Target, an acyl carrier protein from Flavobacteriaceae: METEERYQKLKEIIKIYLPEDVSILEVTNESHFINELNINSANLVDIVLDVEDAFDITLENEDMDQMLTVNDALQIIQNKLDAK

Starting nanobody: DVQLVESGGGLVQAGGSLRLSCAASGFTFSDYEMYWGRQAPGKGREWVSGISPDGSDTAYASSVKGRFTISRDNAKNTLYLQMNNLKPEDTALYYCVKFGLVPYGDTGLLKMSLYWGQGTQVTVSS

This is the structural model for those sequences.
Amino acid sequence: METEERYQKLKEIIKIYLPEDVSILEVTNESHFINELNINSANLVDIVLDVEDAFDITLENEDMDQMLTVNDALQIIQNKLDAK
Amino acid sequence: DVQLVESGGGLVQAGGSLRLSCAASGFTFSDYEMYWGRQAPGKGREWVSGISPDGSDTAYASSVKGRFTISRDNAKNTLYLQMNNLKPEDTALYYCVKFGLVPYGDTGLLKMSLYWGQGTQVTVSS
């Protein structure tokens, strides 16, 4: 899967769960899911599951240690896809 | 270390009931939201139900609302799922899930903490 396709798919998932006061246009590769985008914990569970479904991958707890930013998520997704 | 051990699954006829249990250890159970998830063979994992740390607030996926009841006993470090009026589409491996935000070292940042148990099989025959 190409980098642009991964990025677009991830942004579409994130857009669903952004707080009303955060625009998808404000999201960058360096954006922190929790610490900057203010996505609540219940919606984070939904994001994790939506990502698993969209990319047909499984996210584990050790992945959470590395998943602070959008770019971190893109890298983890790529690593999971490469391991298929 | 976090451990989540599910039990109570089995084979049941449609319309029947089961009660699942999850024994939790390795963390302060009463501090965390807890969830049940499930996975049918060859499909992705999905959310089923969630419960607040003190048990006062619960949520359910639309497919199970009115049939399933989540509860917890913080004195016993145990999470429960009462499943009534079971349907064949409820057939899945059911997981106890710890999910929450925890400190990321001394950075002042938070990270996600996600643990799934091994699962207990529920099979609903028509």

The target site is mostly helical, with nonpolar I34, L44, V45, V48, L49 and M64 alongside polar N35, S41 and N61 and acidic E52 and D65. Numbering runs sequentially along each chain, without an antibody scheme. All structures and binding outcomes here are computed, and none has been tested experimentally.

## Design 1: Y115F

Q: In the binder's CDR3 loop, Y115 rests against target N61 and hydrogen-bonds to it. What's the predicted binding outcome of Y115F?

A: No meaningful shift. Phenylalanine keeps the packing, and binder W116 gains a backbone hydrogen bond to N61, perhaps offsetting the lost hydroxyl. The starting nanobody remains the working design.

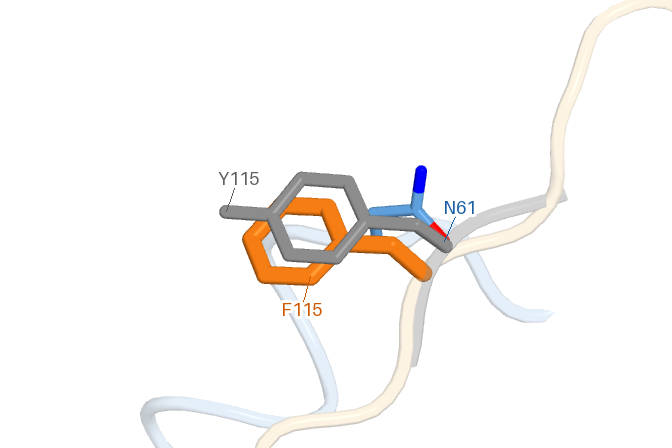
Y115F beside target N61, with the old side chain gray, the new one orange and target residues blue. Only one of the repeated predictions is pictured each time, with dashes for its possible hydrogen bonds; the text counts only contacts that most of the models share.

## Design 2: S113L+Y115H

Q: Binder S113 only grazes target N61, the partner of Y115. Does S113L+Y115H reduce predicted affinity?

A: Yes, it does. No reliable bound structure emerges, so contacts cannot show which mutation is responsible.

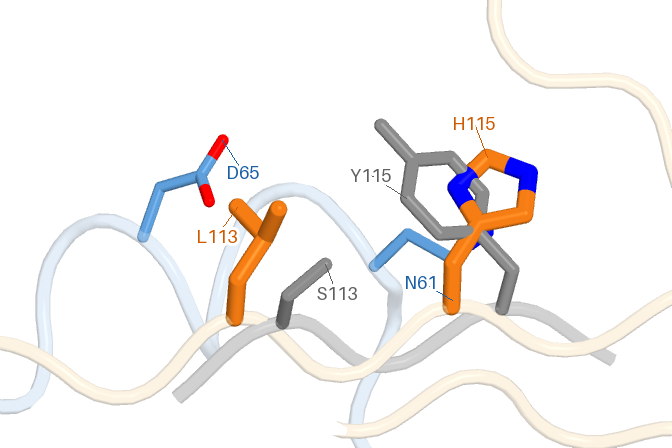
S113L+Y115H near target N61 and D65.

## Design 3: L109Y

Q: L109 in CDR3 lies against target N35. Is L109Y an upgrade for predicted binding?

A: No, it's a sideways move and is not kept. The larger ring also reaches target H32, apparently to little benefit.

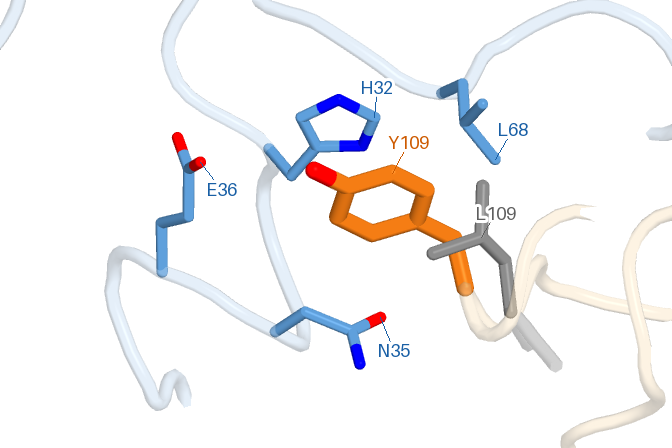
L109Y with target H32, N35, E36 and L68.

## Design 4: L101I+V102I+Y115F

Q: In CDR3, L101 touches target I34 and S41, V102 has no lasting contact, and Y115 bonds to target N61. How would the binder fare with L101I+V102I+Y115F?

A: Better, by prediction, and this becomes the working design. I101 adds target L44 to its contacts, F115 stays against N61, and binder W47 and L114 pick up target V45 and V48, respectively. Isoleucine branches closer to the backbone and may fit this patch better, though the gain belongs to the trio.

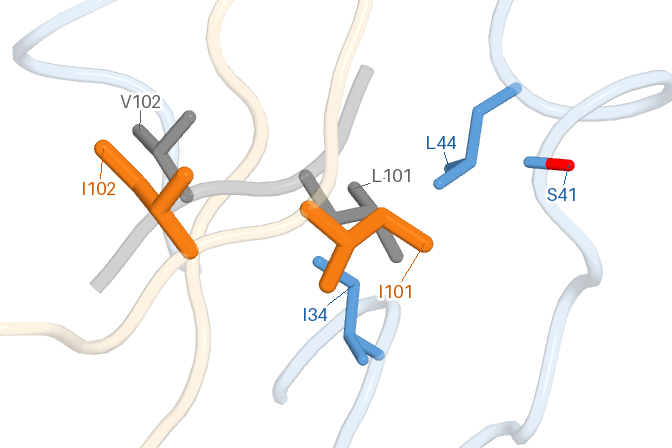
L101I+V102I with target I34, S41 and L44.

## Design 5: I101L+L109Y+F115Y

Q: Binder I101 now meets target I34, S41 and L44, L109 meets H32 and N35, and F115 meets N61. What would you anticipate from I101L+L109Y+F115Y?

A: A decline in predicted binding. Both tyrosines keep the existing partners, but L101 holds only target I34. That points tentatively to leucine as the poorer shape.

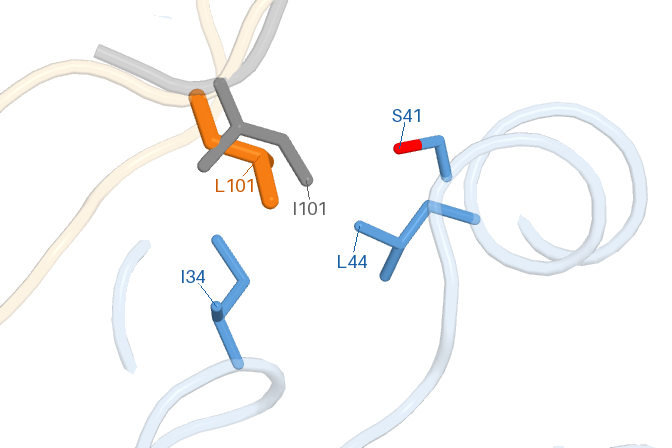
I101L beside target I34, S41 and L44.

## Design 6: L114G

Q: L114 in CDR3 nestles against target V48 and M64. What's the modelled binding outcome of L114G?

A: A large reduction, with no dependable pose. Glycine removes the side chain and loosens the backbone, probably costing both hydrophobic burial and loop stability.

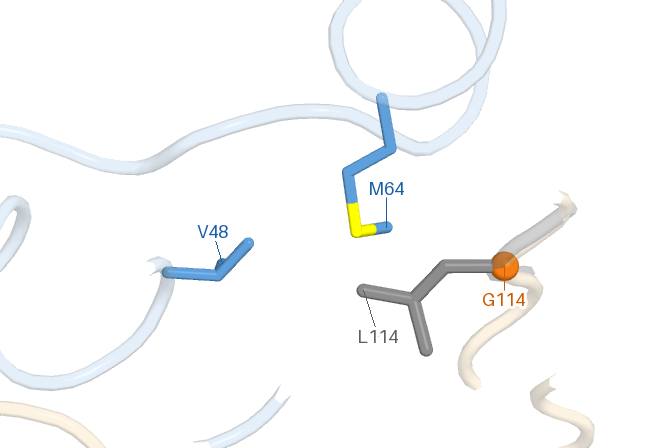
L114G beside target V48 and M64.

## Design 7: Y35F+I101W+F115L

Q: Y35 in CDR1 touches target V45, while binder I101 sits on I34, S41 and L44, and F115 on N61. Does Y35F+I101W+F115L reduce predicted affinity?

A: Yes, sharply, and the binder's placement becomes uncertain. Tryptophan may be too bulky for position 101, although the other mutations could contribute.

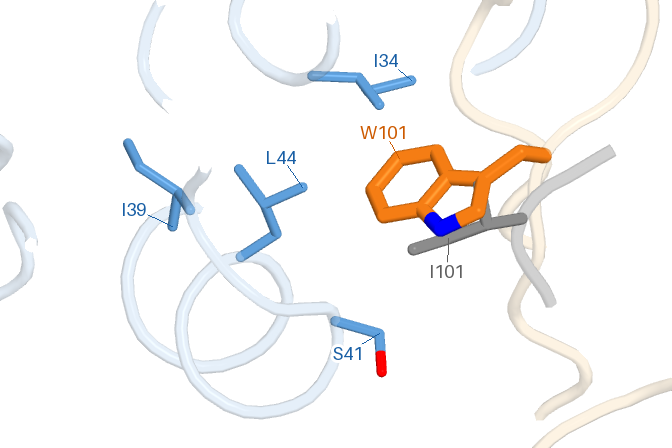
I101W among target I34, I39, S41 and L44.

## Design 8: L110E+K111R+F115Y

Q: In CDR3, L110 touches target I34 and bonds through its backbone to N35. Binder K111 brushes target I34, D65 and L68, and F115 meets N61. Is L110E+K111R+F115Y an upgrade?

A: No, it's a predicted downgrade, even though R111 forms a salt bridge with target D65 and the other two positions keep their contacts. Placing charged glutamate against the target's nonpolar I34 may cost more than the bridge returns.

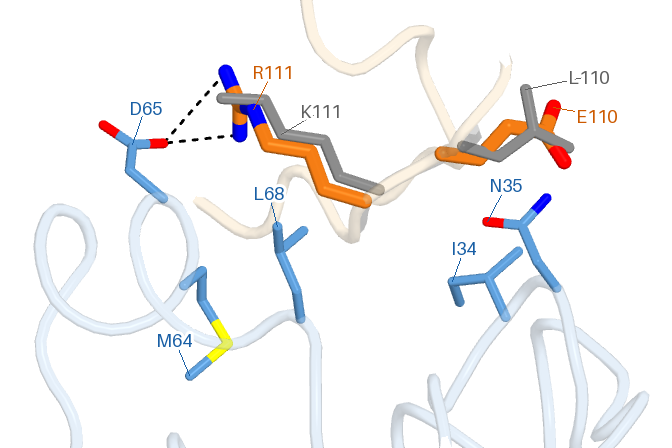
L110E+K111R with target I34, N35, M64, D65 and L68.

## Design 9: F99M

Q: F99 in CDR3 presses on target S41, L44 and V45. How would a binder carrying F99M fare?

A: It is expected to bind better, and F99M joins the working design. Methionine keeps the same partners, while binder W47 lets go of target V45. The contacts don't explain the gain, but a flexible chain may settle more comfortably than a rigid ring.

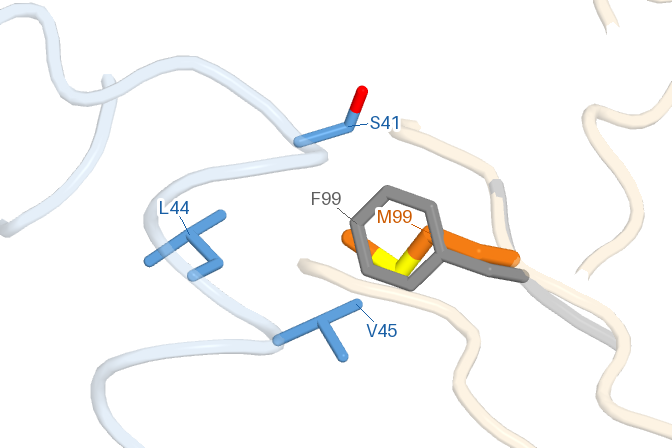
F99M against target S41, L44 and V45.

## Design 10: I101L+L109Y+L110Y

Q: Binder I101 touches target I34 and S41, and L109 touches H32 and N35. Binder L110 leans on I34, with backbone bonds to H32 and N35. What would you expect from I101L+L109Y+L110Y?

A: A steep decline in predicted binding, without a trustworthy pose. Since L109Y is tolerated alone, leucine at 101 or crowding at 110 seems the likelier cause.

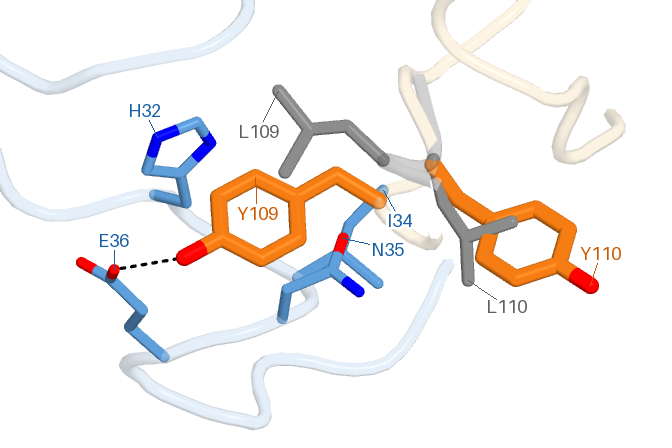
L109Y+L110Y near target H32, I34, N35 and E36.

## Design 11: F29S+L109Y

Q: F29 in CDR1 makes no consistent target contact, while L109 lies against target H32 and N35. What's the predicted binding outcome of F29S+L109Y?

A: A large improvement, and both mutations are carried forward. S29 still has no stable partner, Y109 keeps the same ones, and binder L110 adds packing against target N35. So small a change hardly explains the gain. L109Y is neutral in the starting nanobody, so F29S may act indirectly, but it is never tested alone.

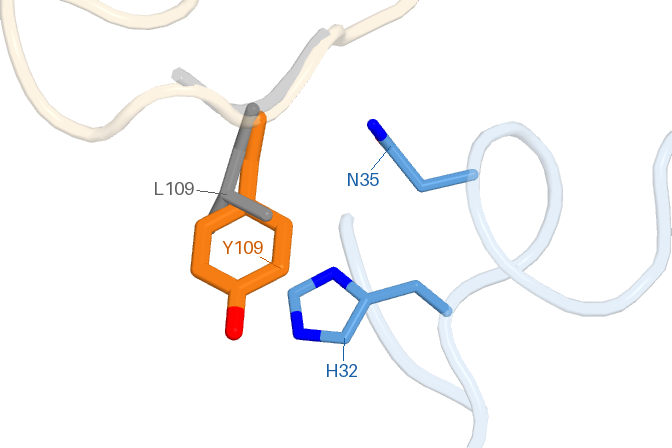
L109Y beside target H32 and N35.

## Design 12: M99L+L110M

Q: Binder M99 covers target S41, L44 and V45, and L110 covers I34 and N35. Does M99L+L110M reduce predicted affinity?

A: Yes, greatly. M110 preserves its position's contacts, but L99 loses target L44, and binder Y35 and M112 lose V45 and M67, respectively. Leucine may lack the reach that methionine and phenylalanine have at 99.

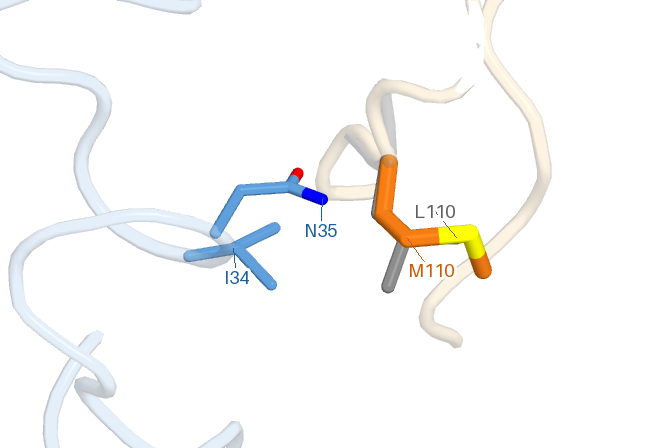
L110M beside target I34 and N35.

## Design 13: Y109S

Q: Binder Y109 rests on target H32 and N35. Is Y109S an upgrade over the working design?

A: No, it's a downgrade in modelled binding. Serine only skims N35, and binder L110 stops packing there too. The side chain is probably too small to support this edge of the interface.

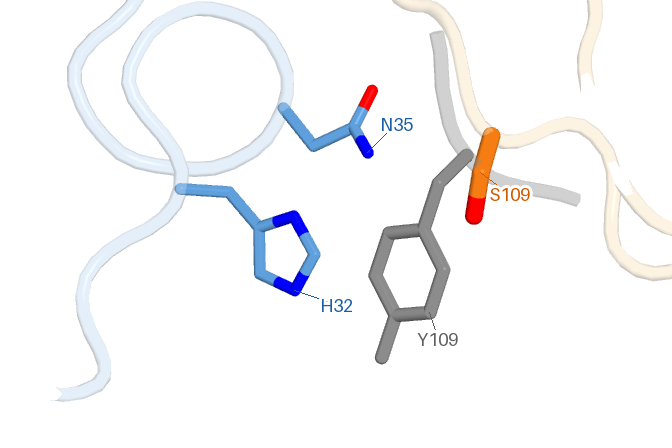
Y109S with target H32 and N35.

## Design 14: Y35N+L114V+F115H

Q: Binder Y35 contacts target V45, L114 contacts V48 and M64, and F115 contacts N61. How would Y35N+L114V+F115H fare?

A: Worse, by prediction. V114 adds target L44 and H115 hydrogen-bonds to N61, but the binder's new N35 scarcely reaches target V45, and binder E33 loses its bond to S41. Losing the aromatic cover over V45 may outweigh the additions.

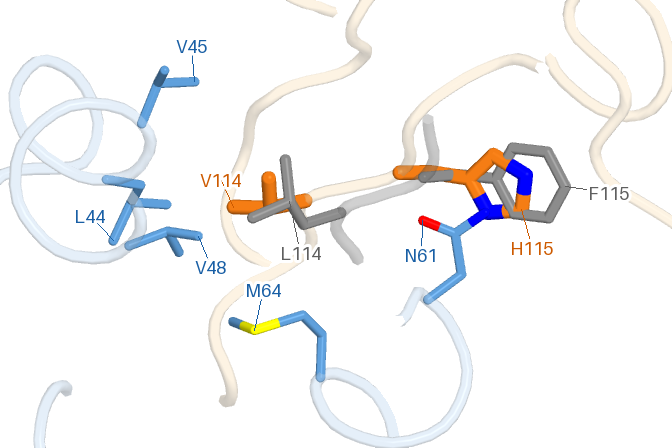
L114V+F115H with target L44, V45, V48, N61 and M64.

## Design 15: Y109T

Q: The working design still has Y109 against target H32 and N35. What would you anticipate from Y109T?

A: Essentially no predicted change, so tyrosine stays. Threonine touches both only lightly, but binder G108 gains a backbone hydrogen bond to target N35, which may compensate. A ring appears optional here.

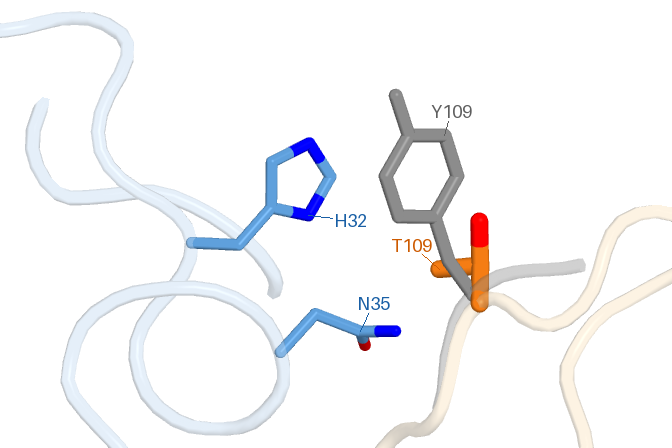
Y109T with target H32 and N35.

## Design 16: I101L+L114T

Q: Binder I101 sits on target I34 and S41, and L114 on V48 and M64. What's the computed binding outcome of I101L+L114T?

A: A large reduction, with no reliable complex. Threonine would bring a hydroxyl to a greasy patch, plausibly compounding a poorer fit at 101.

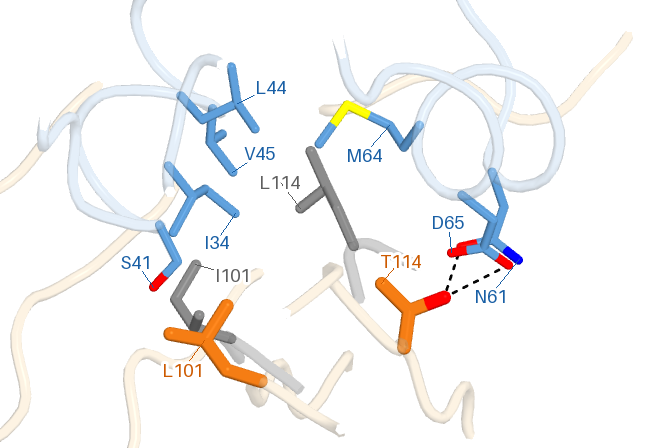
I101L+L114T with target I34, S41, L44, V45, N61, M64 and D65.

## What this target wants

The best design, from design 11, carries F29S+F99M+L101I+V102I+L109Y+Y115F and is predicted to bind far better than the start, with a confidently modelled interface.

Final sequence: DVQLVESGGGLVQAGGSLRLSCAASGFTSSDYEMYWGRQAPGKGREWVSGISPDGSDTAYASSVKGRFTISRDNAKNTLYLQMNNLKPEDTALYYCVKMGIIPYGDTGYLKMSLFWGQGTQVTVSS

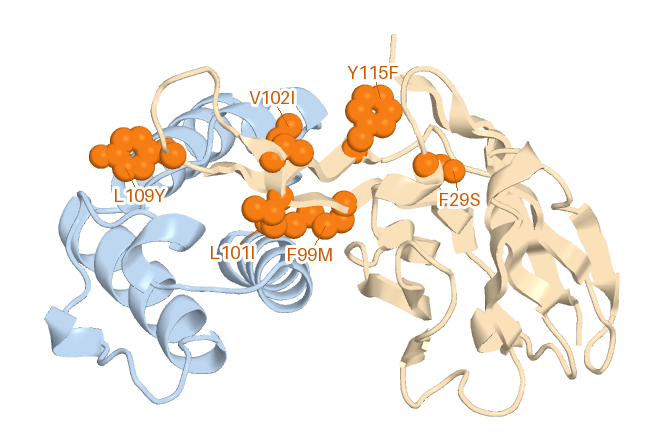
The final complex, with the target pale blue, the binder pale orange and side chains that differ from the start as orange spheres.

The predictions favor a hydrophobic CDR3 face: methionine at 99 against target L44 and V45, isoleucine at 101 and leucine at 110 against I34, and M112 and L114 over target V48 and M64. Binder aromatics Y35, F115 and W116 cover target V45, N61 and L49. Polar links complete the interface, from binder E33, R45 and W47 to target S41, E52 and D46, respectively. Position 109 accepts tyrosine or threonine, while S29 and I102 arrive in favorable combinations without steady target contacts.

The predictions disfavor glycine at 114 and serine at 109. From combined mutations, they also caution against leucine at 99, leucine or tryptophan at 101, charge or a ring at 110, and small polar residues at 35 or 114. An added salt bridge or hydrogen bond does not guarantee a predicted gain, and well-fitted nonpolar packing appears to matter more.